# Fitting a minibinder to a translation elongation factor-like protein

The binder covers a mixed surface on its target, a translation elongation factor-like protein. A helical stretch near the target's N-terminus offers aromatic and aliphatic side chains, while nearby strands and loops present many charged groups.

Target sequence: MGFWAKLFGRVSAEDRKTQEVGRVDTYFRKAGVVALKLNRKLEVGEEILVRGATTDFAQRVKSMQIEHEAVEAARRGAEVGIKVRYRCRPGDRVFRILPA

The starting minibinder has 94 residues and four helices: SKGLSPEERERYIKVIAEIVREVAKRPLSSLEFNNLAVNILFKYGVDDPRKAFRIASELTDVYEEEFGVPDADPEELEREKERVIREYEELLRQ

A model of the two together, with the target as the first chain:
């Protein structure tokens, strides 16, 4: 799939359903990482939405770690670190965006 | 029920066409691409800055993956977002 089509695919996916996967426990400013306990499974490559009082952005999960070791997937109950594009705050809600 | 209205579809076709043309001119950092995408979104009528930054973040993900470009510093992106939103709100008051 070409670059143009990938860009268009991302902007054309409106009204997608979401499932909450956790809340931010801690934000590590130097690393750009949020720590949260998952209440649903999550995989690298899934799209997430982060929302809170000062937070509203979407991104793909590019990396995820458990106890500082990279993982490709994490199950419910895992405490994960996720690299994030924007500053987050404790209590911000994290949702996975379901495929159309 | 899915996808964009005809007006939104035409808008994003124009946005993406201009982004592709600009990217072809020179390599961009993640921050440069994000700023470019935001500006082009404004140009074509996405006039809510928070929506524009949300869309630009998704487009930046695609750019970084396609060209192997490292993520920008989140603190730097946040400062740019705050600055752009402030400037846009100033323009609306004129």
């Amino acid at each position: 799939m070409g670059f143009w089509a990938k860009l268009f695919g991302r902007v054309s996916a409106e009204d997608r359903k979401t499932q909450e996967v956790g809340r931010v426990d801690t934000y590590f400013r130097k690393a750009g990482v949020v720590a949260l306990k998952l209440n649903r499974k999550l995989e690298v490559g899934e799209e997430i939405l982060v929302r809170g009082a000062t937070t509203d952005f979407a991104q793909r999960v590019k990396s995820m770690q458990i106890e500082h070791e990279a993982v490709e997937a994490a199950r419910r109950g895992a405490e994960v670190g996720i690299k994030v594009r924007y500053r987050c705050r404790p209590g911000d809600r994290v949702f996975r965006i379901l495929p159309a | 029920s899915k996808g964009l209205s005809p007006e939104e579809r035409e808008r994003y076709i124009k946005v993406i066409a201009e982004i592709v043309r600009e990217v072809a001119k020179r390599p961009l950092s993640s921050l440069e691409f994000n700023n470019l995408a935001v500006n082009i979104l404004f140009k074509y009528g996405v006039d809510d800055p928070r929506k524009a930054f949300r869309i630009a973040s998704e487009l930046t993900d695609v750019y970084e993956e396609e060209f192997g470009v490292p993520d920008a510093d989140p603190e730097e992106l946040e400062r740019e977002k705050e600055r752009v939103i402030r400037e846009y709100e100033e323009l609306l008051r004129q």

All structures and binding outcomes here are computed predictions rather than measurements. Each step mutates the binder's running best, which is initially the starting design.

## Step 1: Ser57Leu

Q: What does Ser57Leu do in the binder's third helix?

A: It underperforms in silico and is dropped. Serine hydrogen-bonds to the target's Arg85 and Ala58 backbone. Leucine's larger side chain cannot form such bonds, a plausible cost, although the variant cannot be placed reliably on the target.

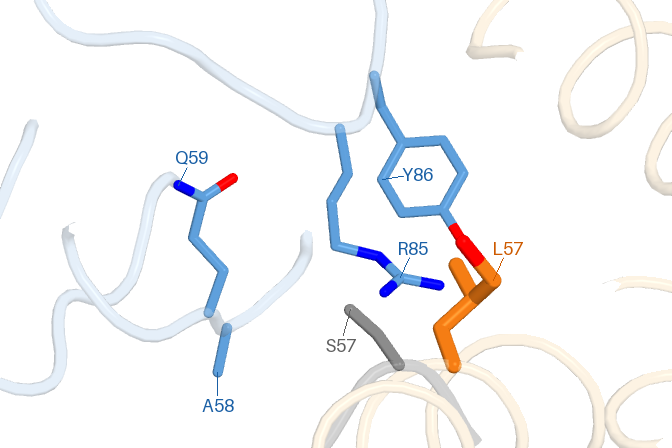
Ser57Leu beside target Ala58, Gln59, Arg85 and Tyr86, with the old side chain gray, the new one orange and target residues blue. Here and below, any dashes link polar atoms that lie close in one sampled model; a bond that most other predictions lack is treated as absent in the text.

## Step 2: Ile16Ala + Arg54Glu + Glu78Ile

Q: How does Ile16Ala + Arg54Glu + Glu78Ile fare?

A: The modelled interaction gets weaker, so the starting design stays. Binder Ile16 nestles against target Trp4, Leu7 and Phe8, Arg54 forms a salt bridge with target Asp56, and Glu78 rests on target Arg87. Lost hydrophobic bulk or the reversed charge could hurt, but the new arrangement is uncertain and no mutation is isolated.

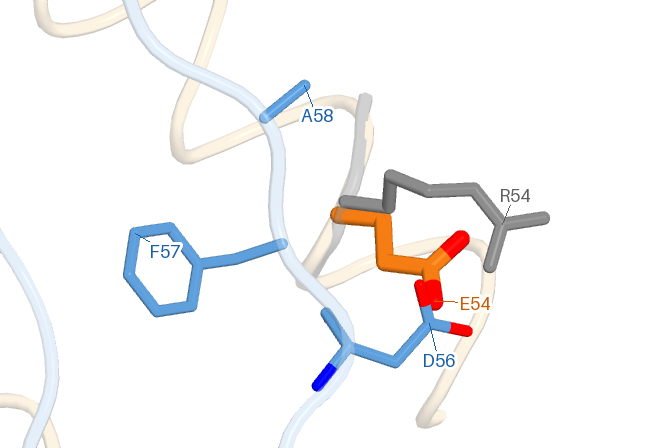
Arg54Glu, laid onto the earlier design's pose, near target Asp56, Phe57 and Ala58.

## Step 3: Val23Lys

Q: What follows from Val23Lys in the first helix?

A: The calculation disfavors it, and valine stays. Valine only grazes target Phe3. A charge may be unwelcome at the edge of this hydrophobic patch, though there is no dependable pose to confirm that.

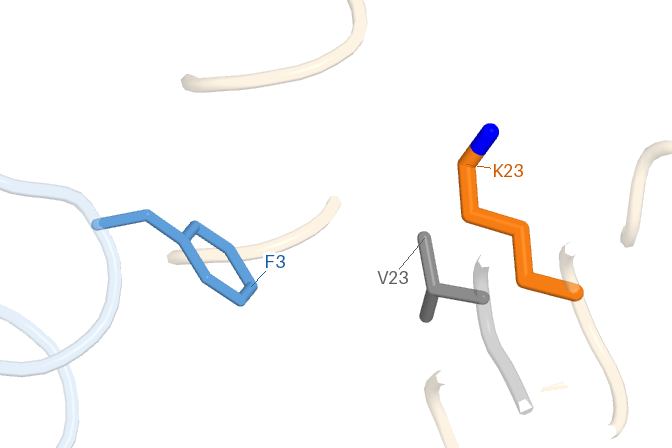
Val23Lys beside target Phe3.

## Step 4: Phe33Leu + Glu66Lys + Glu75Tyr

Q: What happens with Phe33Leu + Glu66Lys + Glu75Tyr?

A: The trio underperforms badly in silico and is discarded. Binder Phe33 hardly reaches target Phe3, but Glu66 and Glu75 form salt bridges with target Lys6 and Arg87, respectively. Removing both acids may explain the decline, but the new contacts cannot be assigned.

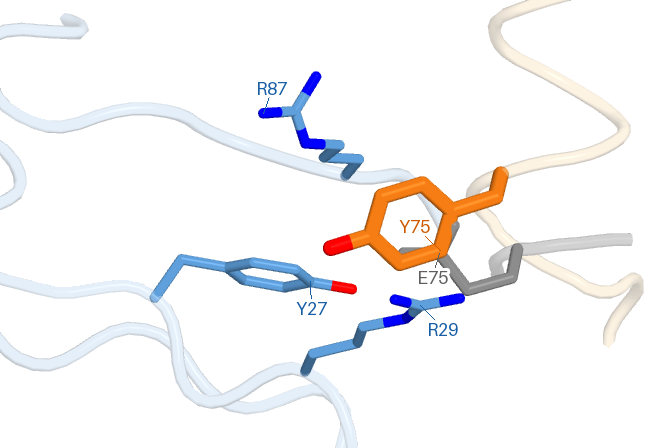
Glu75Tyr with target Tyr27, Arg29 and Arg87.

## Step 5: Ser1Asn

Q: What does Ser1Asn do at the binder's N-terminus?

A: It is favored by the calculation and joins the running best. Serine has no consistent target contact, and asparagine merely brushes target Ser12. Binder Glu8 also comes near the similarly charged target Asp15. These contacts do not explain the gain.

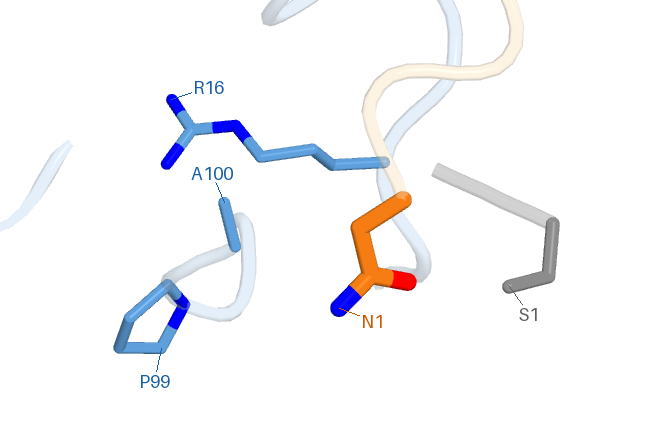
Ser1Asn, with the old binder laid onto the new pose, and target Arg16, Pro99 and Ala100.

## Step 6: Asn34Trp + Glu58Lys + Glu78Met

Q: How does Asn34Trp + Glu58Lys + Glu78Met compare with the running best?

A: The modelled interaction gets much weaker, and none of these is kept. Binder Asn34 and Glu78 touch the target only lightly here, while Glu58 forms a salt bridge with target Arg10 but lies near target Glu47. Lysine would reverse both charge relationships. With no trustworthy pose, the cause remains open.

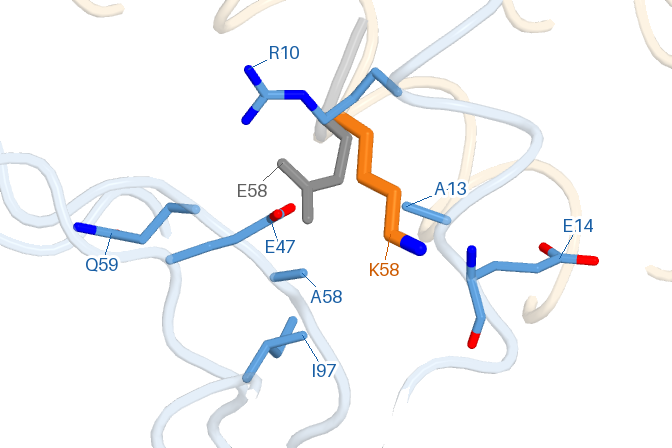
Glu58Lys among target Arg10, Glu14, Glu47 and Ala58.

## Step 7: Glu58Arg

Q: What does Glu58Arg do on its own?

A: It outperforms the running best in silico and is carried forward with Ser1Asn. Arginine gives up the salt bridge to target Arg10 but still lies against that residue and Ala58, and it pairs with target Glu14 and Glu47. Turning repulsion from Glu47 into attraction probably helps. Lysine is also positive, but its companion mutations in step 6 prevent a fair comparison.

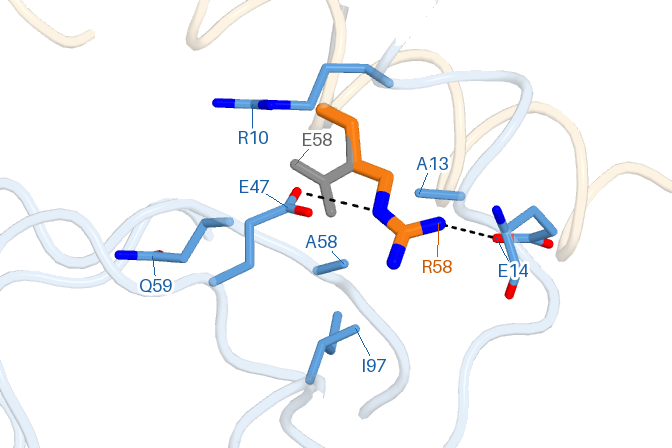
Glu58Arg among target Arg10, Glu14, Glu47 and Ala58.

## Step 8: Asp61Ser

Q: One helical turn along, what is the effect of Asp61Ser?

A: The calculation disfavors it, so aspartate remains. Aspartate contacts target Gln59 and Arg60, hydrogen-bonds to the latter's backbone, and forms a salt bridge with target Arg85. Serine offers just a hydrogen bond to Arg85. That network seems worth more than relief from the nearby negative charge of target Glu47.

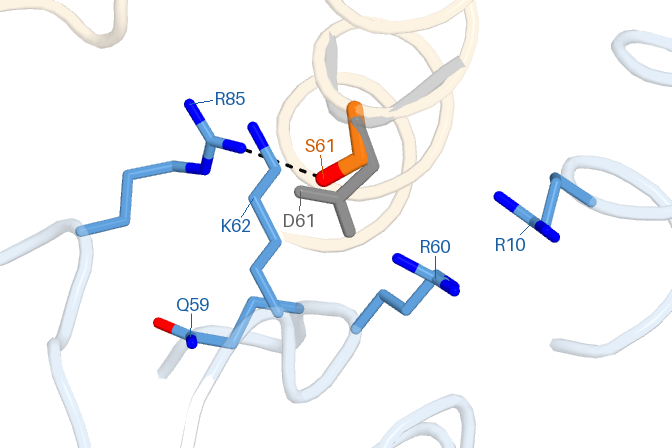
Asp61Ser with target Gln59, Arg60, Lys62 and Arg85.

## Step 9: Ile16Val + Arg58Tyr + Phe67Leu

Q: Where does Ile16Val + Arg58Tyr + Phe67Leu lead?

A: To a much weaker modelled interaction, leaving the running best unchanged. Binder Val16 and Leu67 keep their predecessors' hydrophobic partners, with less bulk. Tyr58 reaches target Ile97 but forfeits the salt bridges to Glu14 and Glu47, and binder Ser57 stops bonding to target Arg85. Polar losses and looser packing could both contribute.

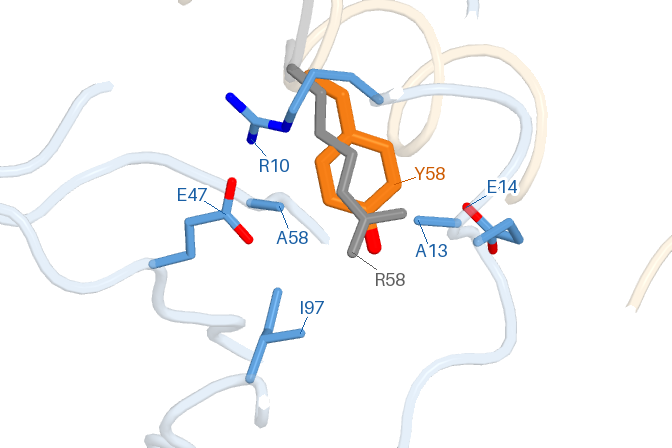
Arg58Tyr with target Arg10, Glu14, Glu47 and Ile97.

## Step 10: Asn34His

Q: How does Asn34His fare in the second helix?

A: It underperforms in silico and is set aside. Histidine preserves asparagine's hydrogen bond to target Tyr86 and adds packing there, so the local contacts do not explain the result. Elsewhere, binder Glu75 loses its hydrogen bond to target Tyr27.

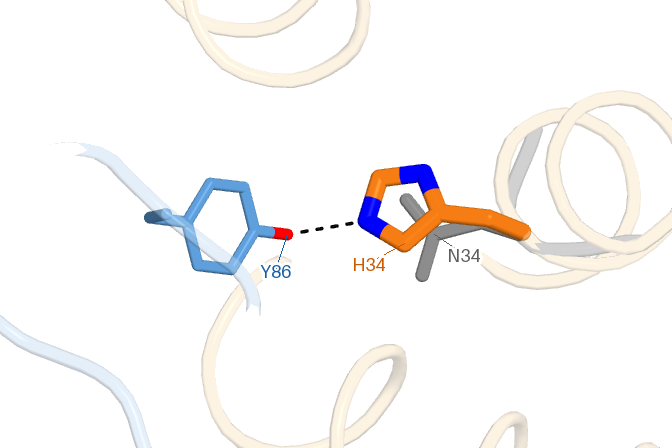
Asn34His beside target Tyr86.

## Step 11: Lys81Asn

Q: What comes of Lys81Asn in the fourth helix?

A: It is strongly disfavored by the calculation, and lysine stays. Lysine lies against target Tyr86, whereas the shorter asparagine hydrogen-bonds to it. Binder Leu59 also loses contact with target Val11. Lysine's long hydrocarbon stem may suit the aromatic ring in a way that a hydrogen bond cannot replace.

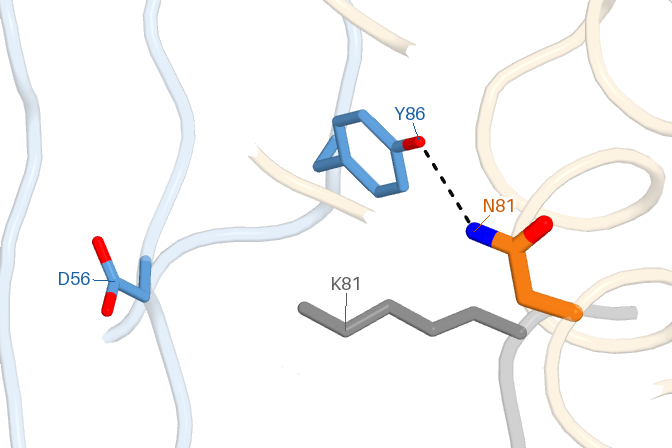
Lys81Asn with target Asp56 and Tyr86.

## Step 12: Arg58Glu + Asp61Ser + Glu64Gln

Q: What happens with Arg58Glu + Asp61Ser + Glu64Gln?

A: The modelled interaction weakens sharply, and the set is dropped. Binder position 58 loses its salt bridges to target Glu14 and Glu47. Positions 61 and 64 lose theirs to target Arg85, and 64 also to Lys62. Steps 7 and 8 already argue against the first two mutations, while the share of Glu64Gln is unknown.

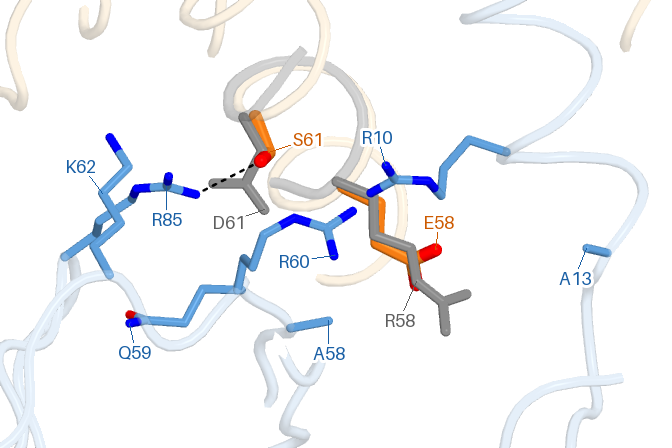
Arg58Glu + Asp61Ser with target Arg10, Ala58, Arg60, Lys62 and Arg85.

## Step 13: Glu75Val

Q: What does Glu75Val do in the fourth helix?

A: The variant underperforms in silico, so glutamate is retained. Glutamate hydrogen-bonds to target Tyr27 and pairs with target Arg29 and Arg87, whereas valine finds no lasting partner. This basic patch appears to want an acid, which also fits step 4.

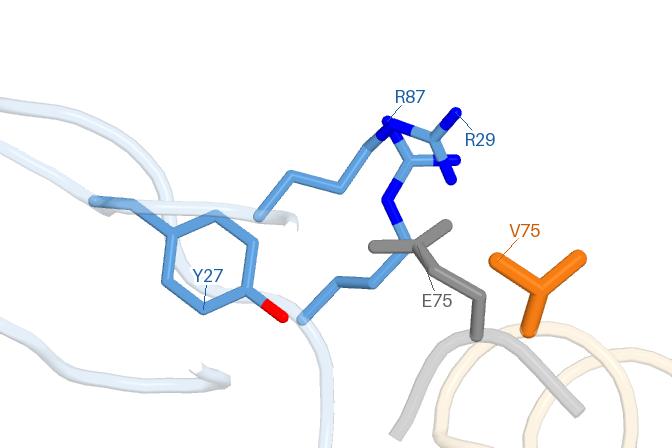
Glu75Val with target Tyr27, Arg29 and Arg87.

## Step 14: Ile13Gly

Q: How does the design respond to Ile13Gly?

A: The modelled interaction is about the same, and the running best stands. Isoleucine in the first helix leans on target Trp4, while glycine only skims Trp4 and Phe8, so this packing seems dispensable. The backbone hydrogen bond from binder Ser57 to target Arg85 also disappears, as it does in steps 8 to 13, suggesting that its loss alone does not explain those declines.

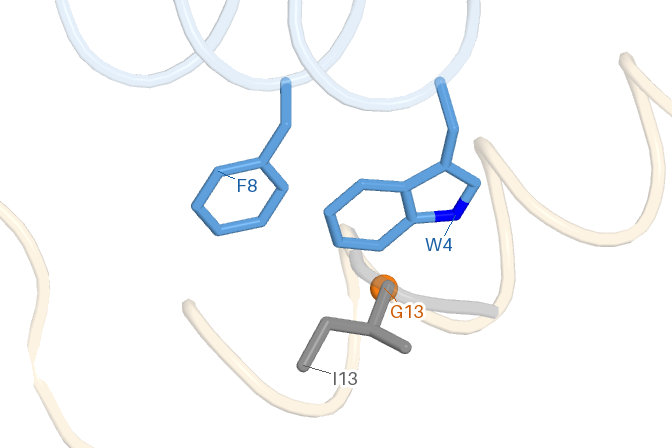
Ile13Gly beside target Trp4 and Phe8.

## Step 15: Arg58Asn

Q: What is the effect of Arg58Asn?

A: The calculation disfavors it, and arginine stays. Asparagine hydrogen-bonds to target Arg10 and Glu47, and its backbone bonds to that of target Ala58. Being neutral, however, it cannot reproduce the salt bridges to target Glu14 and Glu47. Arginine's charge and reach together probably matter more than the added bonds.

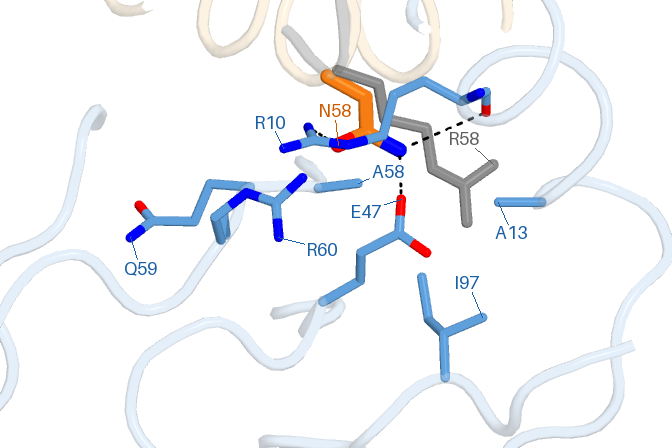
Arg58Asn with target Arg10, Ala13, Glu47 and Ala58.

## Step 16: Ala17Tyr

Q: What follows from Ala17Tyr in the first helix?

A: It performs about equally in silico and is not adopted. Both side chains make only glancing contact with target Trp4, so the larger ring apparently adds little useful surface.

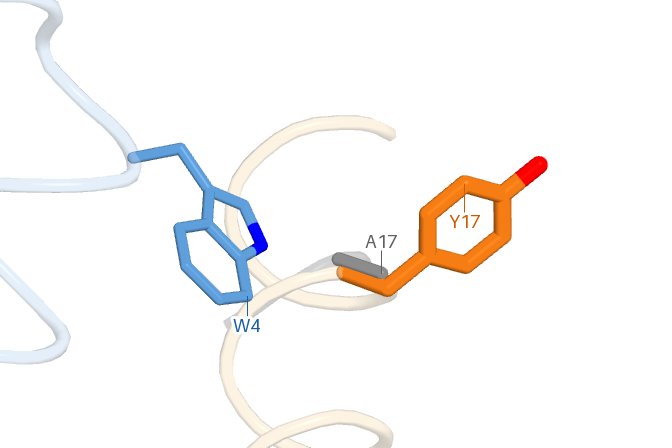
Ala17Tyr beside target Trp4.

## Step 17: Pro27Lys + Asn34Ser + Leu77Asn

Q: How does Pro27Lys + Asn34Ser + Leu77Asn fare?

A: The modelled interaction gets stronger, and all three enter the running best. Binder loop position 27 has no persistent target contact before or after, and Ser34 gives up the hydrogen bond to target Tyr86. Asn77 keeps leucine's packing against target Arg85 and Tyr86 while adding a hydrogen bond to the Arg85 backbone. Binder Asp71 also gains a salt bridge to that arginine. The new polar contacts are a plausible explanation, but no single mutation can be credited.

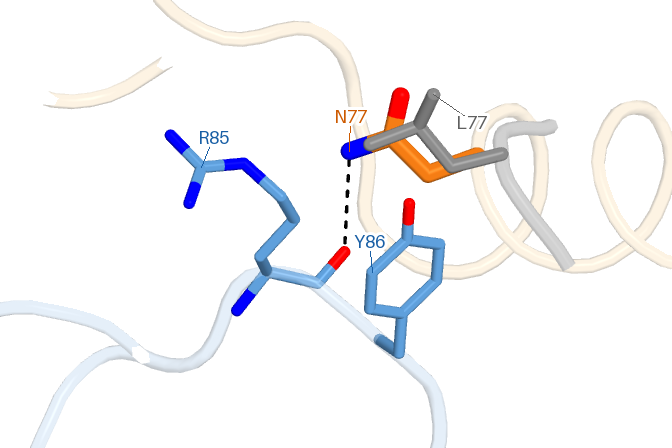
Leu77Asn beside target Arg85 and Tyr86.

## The resulting design

The overall best comes from step 17 and carries Ser1Asn + Pro27Lys + Asn34Ser + Glu58Arg + Leu77Asn. It far outperforms the starting design in silico, and its interface is predicted with confidence.

Final sequence: NKGLSPEERERYIKVIAEIVREVAKRKLSSLEFSNLAVNILFKYGVDDPRKAFRIASRLTDVYEEEFGVPDADPEENEREKERVIREYEELLRQ

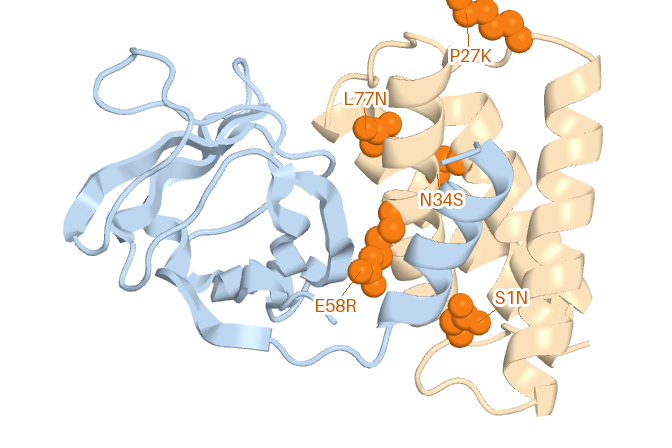
The whole final complex, with the target pale blue, the binder pale orange and side chains that differ from the start as orange spheres.

## What this target wants

The predictions favor a hydrophobic face against the target's Phe3, Trp4, Leu7, Phe8 and Val11. Binder Ile16, Leu59, Val62 and Phe67 help supply it, although none is tested alone. At its edge, bulk at positions 13 and 17 matters little, while lysine at 23 is disfavored.

Along the binder's third helix, they favor specific polar side chains: a small hydrogen-bonding serine at 57, arginine at 58 to reach target Glu47, and aspartate at 61 to engage target Arg85 and the Arg60 backbone. Binder Glu64 and Asp71 add further acids around that same Arg85.

In the fourth helix, the calculation prefers glutamate at 75 facing target Arg29 and Arg87, and a long lysine at 81 against target Tyr86. Asparagine at 77 is favored in the company of binder Lys27 and Ser34, whereas histidine at 34 is disfavored.

Overall, the predictions advise against removing the charges at binder positions 58, 61 and 75, placing leucine at 57, or trading the packing of Lys81 for a short polar side chain.